A phenylalanine on one of the target's helices sits in the middle of this binding site, with a tyrosine and several acidic residues nearby. The target is a ribosomal protein eL8/eL30/eS12/Gadd45 domain-containing protein from the Terrabacteria group, and the binder is a 116-residue nanobody.

Target sequence: MSIDKKDQILNLLGLATRARKIKTGEEIVISEMRRGNVKLVILSEDAAANVTKTIKNKCATYHVTLLTFATRFELGYAIGKESRVVLGIIDIGFSKKLKTMIHDFHEE

Starting binder: EVQLVESGGGLVQPGRSLTLSCAASGFTSSIYVMGWYRQAPGKQRELVAAIFRGNTYYADSVKGRFTISRDNAKNSIYLQMNSLRPEDTALYYCAAFSRRSRPTYWGQGTQVTVSS

This is the structural model for those sequences.
Amino acid sequence: MSIDKKDQILNLLGLATRARKIKTGEEIVISEMRRGNVKLVILSEDAAANVTKTIKNKCATYHVTLLTFATRFELGYAIGKESRVVLGIIDIGFSKKLKTMIHDFHEE
Amino acid sequence: EVQLVESGGGLVQPGRSLTLSCAASGFTSSIYVMGWYRQAPGKQRELVAAIFRGNTYYADSVKGRFTISRDNAKNSIYLQMNSLRPEDTALYYCAAFSRRSRPTYWGQGTQVTVSS
């Protein structure tokens, strides 16, 4: 079911956070994209329109894959924060697995 | 069974007020976040207001006009909507997130229409 797959993705985000492979916060993630360090950006599905536009434009500019997934509260909780709208994955291995899992989640 | 039941929507004139209510049932543990989302025709669902452990969030478009409150004993939240504008027209959804029930639970929505 979709719930089990959502939990698996959120748990993987938790693991990536403990491995120090996630950056968060709009400004921090944009800075890391500019440096070439971000391999995947995850944007919450409830991001405000202005944040969505900014992140979409920056991901296009720096050629970084952008996926939308979960609410800001689900993302925040998965990484030990209250609420997070933007996550930057800085590890290619975690990035590849997350892309596959989120893509599979959205097809269901 | 987890259920969220919204009420209080309706048709109102600009400048008027409405109070939305959402009752949660079926949760076996404390609810971590409760909040209100809205979706206008042709638009993405957006977070309007949320309450988490005494903290509150409001979208910029509703600050100073909307107030969220929570009655933990009833597992209920309320959205007081003042100075309503036509752009507040939307289907309003109650949402809840509990640590033990990881997925976000959604109500069926209550329609708010602000029109002359």
């Amino acid at each position: 079911m979709s719930i089990d797959k959502k939990d698996q993705i959120l748990n993987l985000l938790g693991l990536a956070t403990r491995a120090r492979k996630i950056k968060t916060g709009e400004e921090i993630v944009i800075s890391e994209m500019r440096r070439g360090n971000v391999k995947l950006v995850i944007l919450s599905e409830d991001a405000a329109a202005n944040v969505t536009k900014t992140i979409k434009n920056k991901c296009a500019t720096y050629h970084v894959t952008l996926l939308t997934f979960a609410t800001r509260f689900e993302l925040g909780y998965a990484i030990g924060k209250e609420s997070r709208v933007v996550l930057g994955i800085i590890d290619i291995g975690f990035s590849k697995k997350l892309k596959t899992m989120i893509h599979d989640f959205h097809e269901e | 069974e987890v259920q969220l039941v919204e009420s209080g929507g309706g048709l109102v004139q600009p400048g008027r007020s409405l109070t939305l209510s959402c009752a949660a049932s079926g949760f076996t543990s404390s609810i971590y976040v409760m909040g209100w989302y809205r979706q206008a025709p042709g638009k993405q669902r957006e977070l309007v207001a949320a309450i988490f452990r005494g903290n509150t969030y409001y979208a910029d478009s509703v600050k100073g006009r909307f107030t969220i409150s929570r009655d933990n004993a009833k597992n209920s939240i309320y959205l007081q909507m003042n100075s309503l504008r036509p752009e507040d027209t939307a289907l309003y959804y109650c949402a809840a997130f509990s640590r033990r029930s990881r997925p976000t639970y959604w109500g069926q929505g209550t329609q708010v229409t602000v029109s002359s």

Every structure and outcome here is computed by a predictive model rather than measured. Numbering is sequential along each chain, following no antibody scheme, and all replacements are in the binder.

At the start, binder Val33, Leu47 and Ala50 surround that phenylalanine, target Phe73. In the binder's CDR2 loop, Phe52 meets target Glu82, while CDR3 reaches target Glu74, Tyr77 and the N-terminal region.

## Mutant 1

Q: Suppose A50F/F97V is introduced into the starting binder. What happens to binding?

A: It is predicted to weaken greatly, so the start remains the running best. Binder Ala50 lies against target Phe73, and binder Phe97 against target Glu74 and Tyr77. The mutant cannot be placed reliably, but a ring at 50 may crowd the site, while valine at 97 may leave a gap.

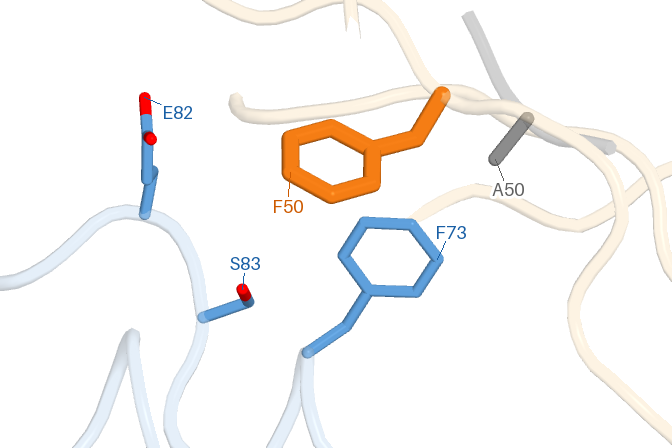
A50F near target Phe73, Glu82 and Ser83, with the old side chain gray, the new one orange and target residues blue. The close-ups each come from a single predicted structure, whose polar contacts are dashed; the description keeps to bonds found in a majority of the models.

## Mutant 2

Q: Say we engineer V33E/P103A into the binder. Gain, loss, or no real change?

A: A large predicted loss, and the pair is dropped. Binder Val33 contacts target Phe73, and binder Pro103 rests on target Ile3. The new arrangement is uncertain, though burying a charged glutamate beside an aromatic ring is a plausible cost.

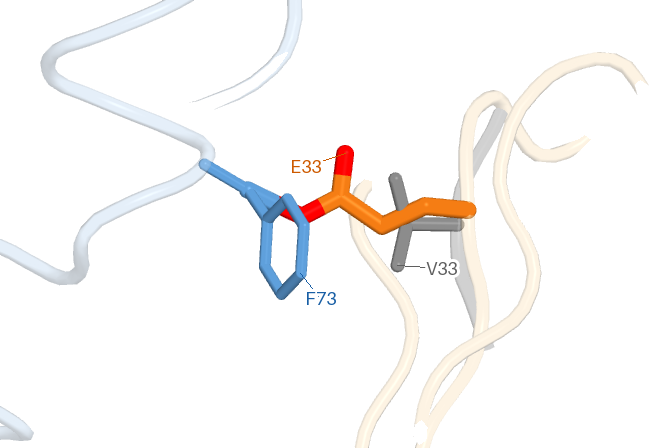
V33E beside target Phe73.

## Mutant 3

Q: Can the V33G/N55S mutant out-bind the running best?

A: No, it is predicted to fall far short. Glycine removes the binder side chain that meets target Phe73, whereas binder Asn55 only grazes target Glu82. That makes position 33 the likelier cause, although there is no dependable model of the complex to check.

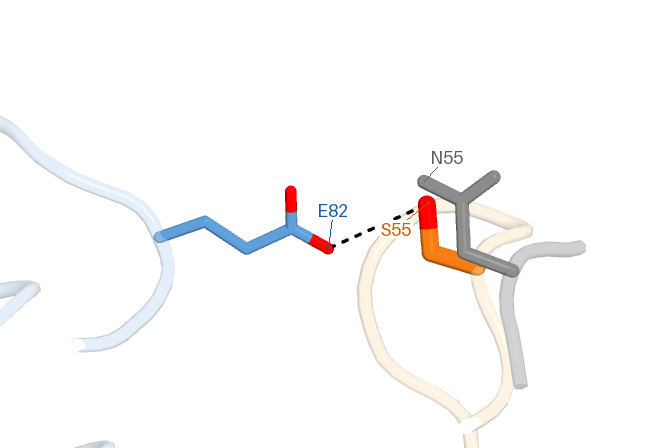
N55S beside target Glu82.

## Mutant 4

Q: What does R99I/R102Y do to the interaction with the target?

A: It loosens the modelled interaction, so both arginines stay. Binder Arg99 leans on target Tyr77, and binder Arg102 touches target Asp7 and hydrogen-bonds to Asn11. The new contacts are unresolved, but losing two long, positive side chains may suit this acidic site poorly.

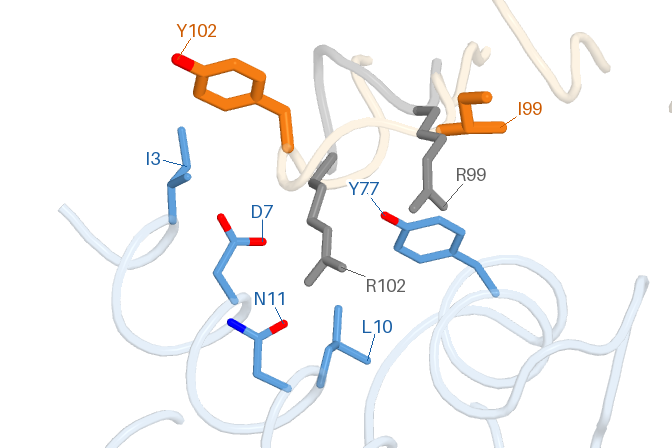
R99I/R102Y with target Ile3, Asp7, Leu10, Asn11 and Tyr77.

## Mutant 5

Q: Does F52L/P103S raise, lower or preserve binding?

A: It raises predicted binding greatly, and this mutant becomes the running best. Binder Leu52 keeps the old contact with target Glu82 and also reaches Phe73. Binder Ser103 only brushes target Ile3 and Glu74, where proline sat against Ile3. The smaller, branched leucine may fit better beside the target's ring, or serine may relax CDR3; their contributions cannot be separated.

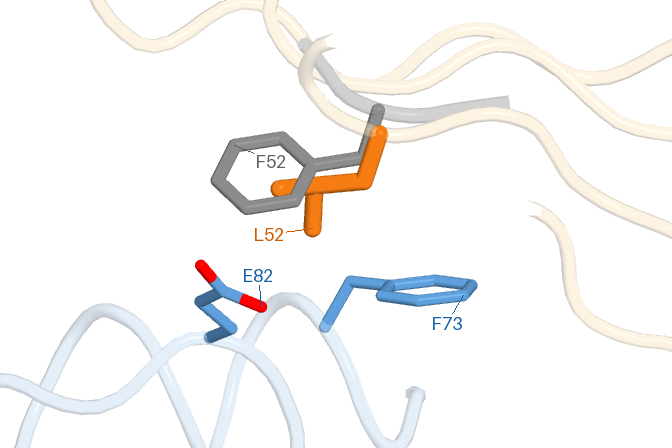
F52L with target Phe73 and Glu82.

## Mutant 6

Q: Suppose the running best receives A50L/F97R. How does binding respond?

A: It is expected to weaken sharply, and neither replacement is kept. No trustworthy placement emerges. As with phenylalanine earlier, leucine at binder position 50 may be too bulky beside target Phe73. Arginine at 97 could in principle pair with target Glu74, but it gives up the ring that lies across Glu74 and Tyr77.

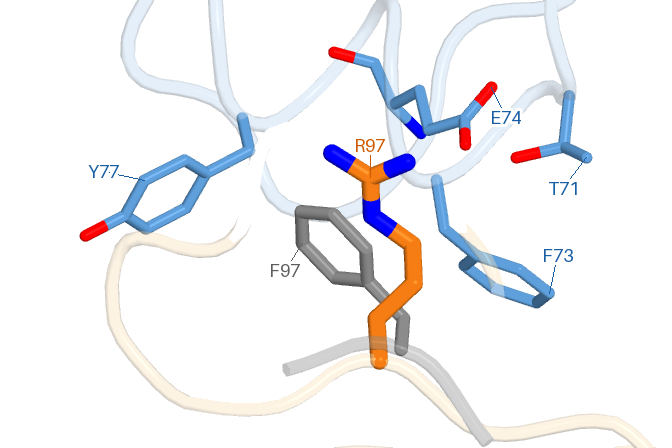
F97R laid onto the earlier design's pose, with target Thr71, Phe73, Glu74 and Tyr77.

## Mutant 7

Q: Say we build in L52F/R102P. Is that a gain, a loss or neither?

A: A large computed loss, leaving the running best unchanged. Binder Phe52 touches target Phe73 and Glu82, just as leucine does. In the running best, Arg102 forms a salt bridge with target Asp7 and a hydrogen bond to Asn11; proline trades these for contact with target Ile3.

Binder Thr104 also loses its backbone hydrogen bond to target Glu74, perhaps because proline reshapes the loop. New hydrogen bonds, a backbone one between binder Arg99 and target Tyr77 and another between binder Ser101 and target Asp7, apparently do not compensate.

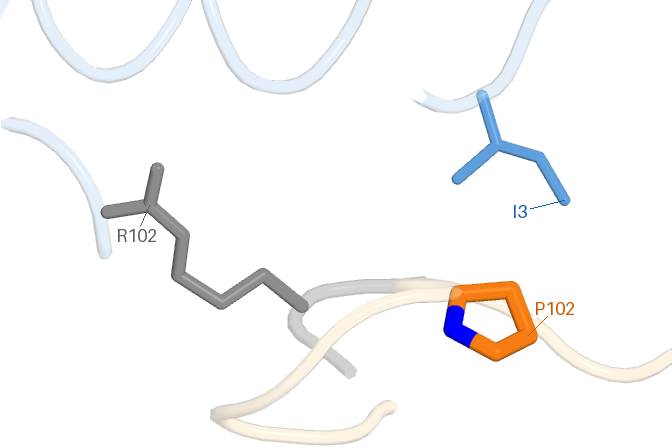
R102P near target Ile3, with the old binder laid onto the new pose.

## Mutant 8

Q: Can R99F/R102H bind more tightly than the running best?

A: No, the prediction puts it far behind, with no clear binding geometry. Phenylalanine might seem a good partner for target Tyr77, which binder Arg99 lies against. However, histidine at 102 is shorter than arginine and mostly neutral, so it probably cannot maintain the links to target Asp7 and Asn11.

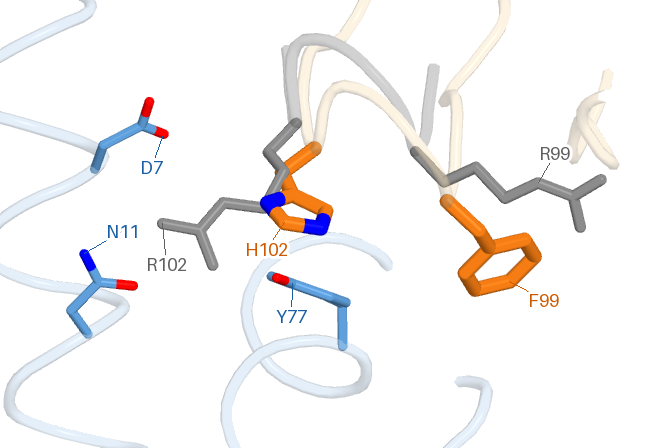
R99F/R102H with target Asp7, Asn11 and Tyr77.

## Mutant 9

Q: What effect does A50L/R102F have on the interaction?

A: It loosens it greatly in the prediction, and the mutant is set aside. Its position on the target is uncertain. Leucine again adds bulk where binder Ala50 meets target Phe73, and a phenylalanine side chain offers neither charge for target Asp7 nor a hydrogen bond for Asn11. Either change could be responsible.

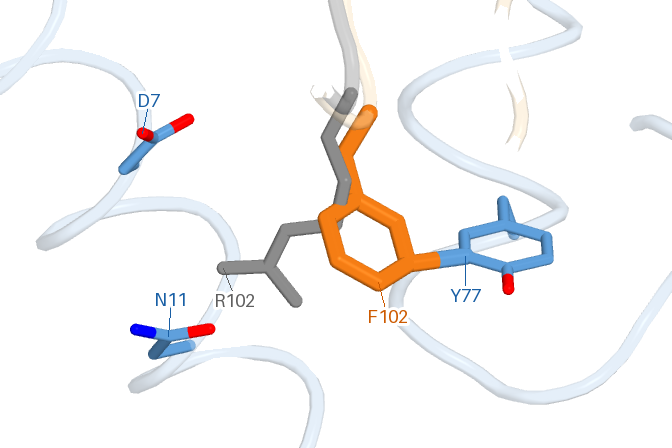
R102F with target Asp7, Asn11 and Tyr77.

## Mutant 10

Q: Is binding raised, lowered or preserved by F97R/R102Y?

A: Predicted binding is lowered steeply, so the running best stands. The binder in effect swaps the places of a ring and a charge, and no longer docks convincingly. The old contacts suggest that location matters: the ring belongs by target Glu74 and Tyr77, the arginine by target Asp7 and Asn11.

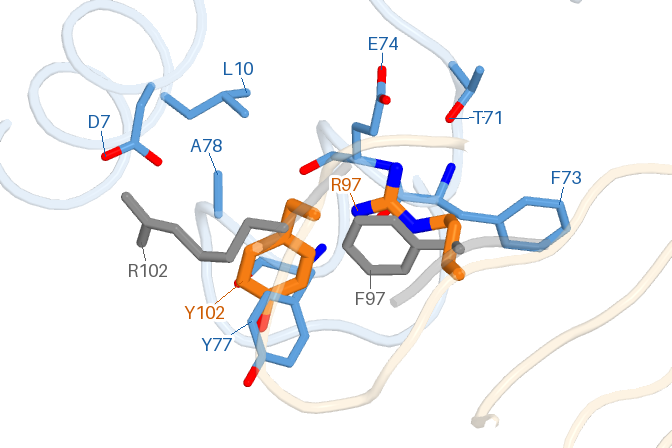
F97R/R102Y laid onto the earlier design's pose, with target residues including Asp7, Phe73, Glu74 and Tyr77.

## Mutant 11

Q: Suppose we introduce L52K/R102N. What becomes of binding?

A: It is predicted to weaken greatly, and the pair is discarded. Binder Lys52 gains a salt bridge with target Glu82 but loses leucine's contact with Phe73. Binder Asn102 hydrogen-bonds to target Asp7, without arginine's salt bridge or its bond to Asn11. A new charge pair need not repay what is given up.

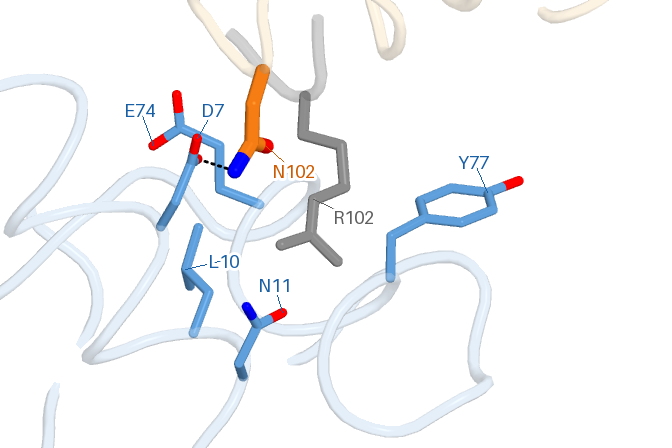
R102N with target Asp7, Leu10, Asn11, Glu74 and Tyr77.

## Mutant 12

Q: Say we engineer Y32A/N55G. Does the binder gain, lose or stay level?

A: It gains in predicted binding and becomes the running best. Binder Tyr32 rested on target Tyr77 and binder Asn55 skimmed target Glu82, yet neither new residue keeps a consistent contact. Instead, binder Arg53 and Gly54 acquire backbone hydrogen bonds to target Glu82. Glycine at 55 may let the CDR2 turn settle around that glutamate, though removing the tyrosine could also contribute.

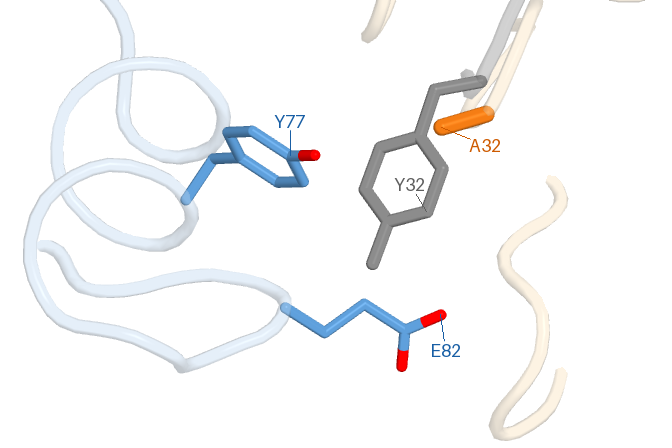
Y32A with target Tyr77 and Glu82.

## Mutant 13

Q: Can the L52F/G54E mutant out-bind this running best?

A: No, its computed binding falls short. Binder Phe52 retains leucine's contacts with target Phe73 and Glu82, but binder positions 53 and 54 lose their backbone hydrogen bonds to Glu82. A side chain at 54 may disturb the turn, and a negative one may also repel the target's glutamate.

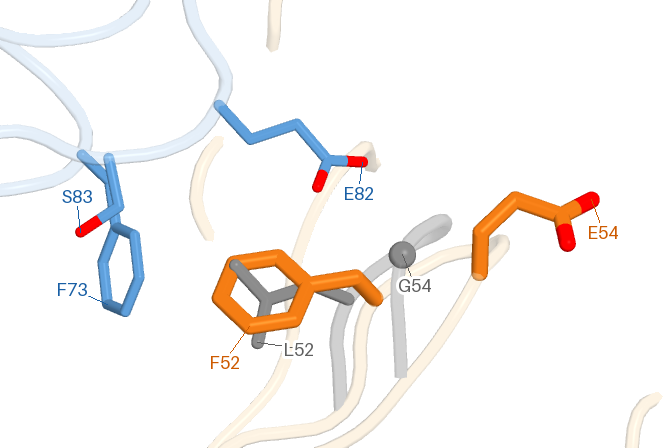
L52F/G54E with target Phe73, Glu82 and Ser83.

## Mutant 14

Q: What does L52F/G54Y do to the interaction?

A: It is predicted to loosen it, and is not carried forward. Binder Phe52 adds contact with target Ser83, and binder Thr104 now touches and hydrogen-bonds to target Thr71. Yet the same backbone bonds to target Glu82 vanish. Since tyrosine is uncharged, loss of glycine is a better common explanation than repulsion, although both mutants also carry L52F.

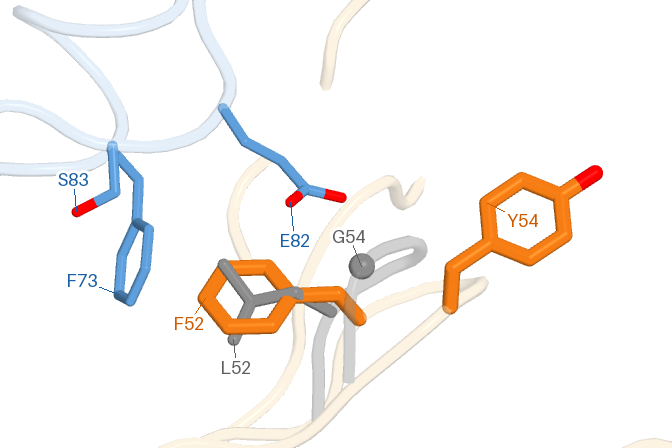
L52F/G54Y with target Phe73, Glu82 and Ser83.

## Mutant 15

Q: Does V33I/S101A raise, lower or preserve binding to the target?

A: It lowers modelled binding, so the running best holds. Binder Ile33 meets target Phe73 as valine does, and binder position 101 stays at the fringe of target Asp7. The contacts do not explain this result.

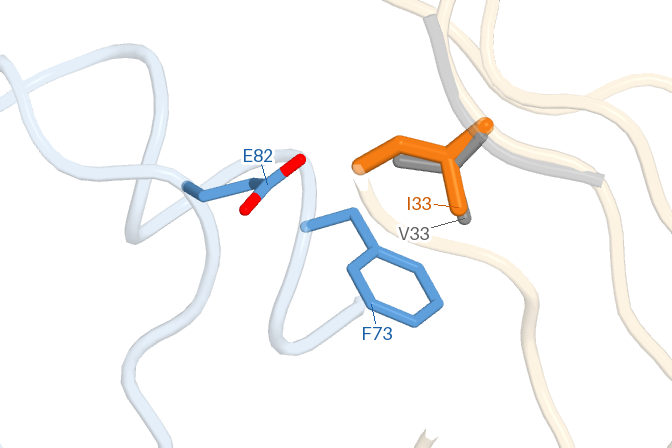
V33I with target Phe73 and Glu82.

## Mutant 16

Q: Suppose L52Y/Y57D goes into the binder. What happens to its binding?

A: It is expected to weaken, and neither replacement is kept. Binder Tyr52 touches target Glu82 but no longer Phe73, and binder Asp57 loses tyrosine's faint contact with target Arg72 despite their opposite charges. Binder Arg53 also loses its backbone bond to target Glu82. These losses may outweigh a regained salt bridge between binder Arg102 and target Asp7.

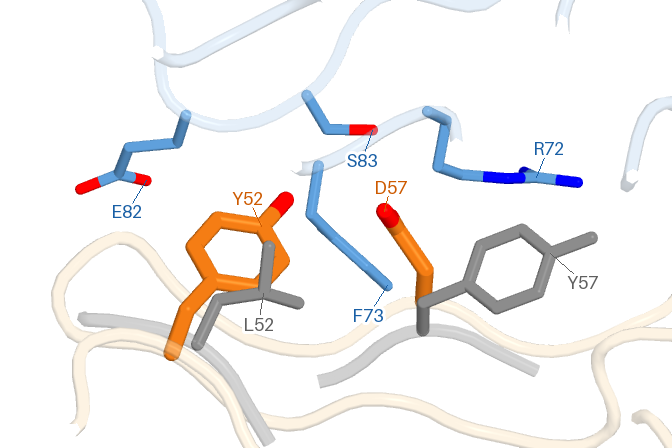
L52Y/Y57D with target Arg72, Phe73, Glu82 and Ser83.

## What the target wants

The overall best is mutant 12, which carries Y32A/F52L/N55G/P103S. Its interface is modelled with confidence, and it is predicted to bind far better than the start.

Final binder: EVQLVESGGGLVQPGRSLTLSCAASGFTSSIAVMGWYRQAPGKQRELVAAILRGGTYYADSVKGRFTISRDNAKNSIYLQMNSLRPEDTALYYCAAFSRRSRSTYWGQGTQVTVSS

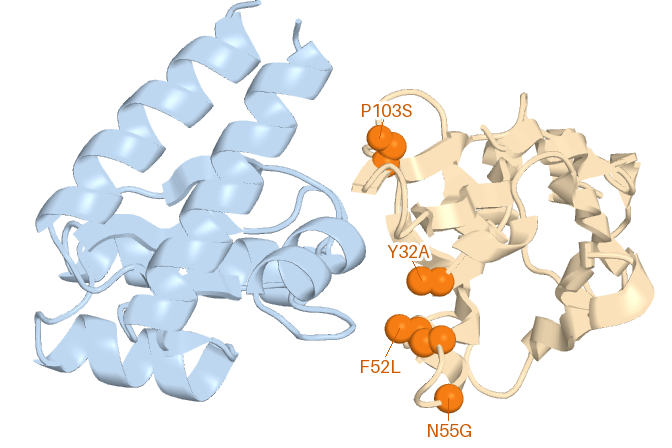
The final complex, with the target pale blue, the binder pale orange and side chains that differ from the start as orange spheres.

Because replacements always come in pairs, preferences at single positions are inferences. The predictions favor a close hydrophobic fit around target Phe73, made by binder Val33, Leu47, Ala50, Leu52 and Phe97. That means valine at 33, a small residue at 50, leucine at 52 and a ring at 97 that also covers target Glu74 and Tyr77.

Around this core, they favor backbone hydrogen bonds from binder Arg53 and Gly54 to target Glu82, with glycines at 54 and 55. They also favor long arginines at binder positions 99 and 102, both against target Tyr77, with Arg102 hydrogen-bonding to target Asn11. Binder Tyr37 and Thr104 hydrogen-bond to target Asp46 and Glu74 respectively, though neither is tested by replacement.

The predictions disfavor designs that add bulk at binder position 50, resize or charge Val33, put a ring or lysine at 52, give 54 a side chain, or surrender Phe97, Arg99 or Arg102.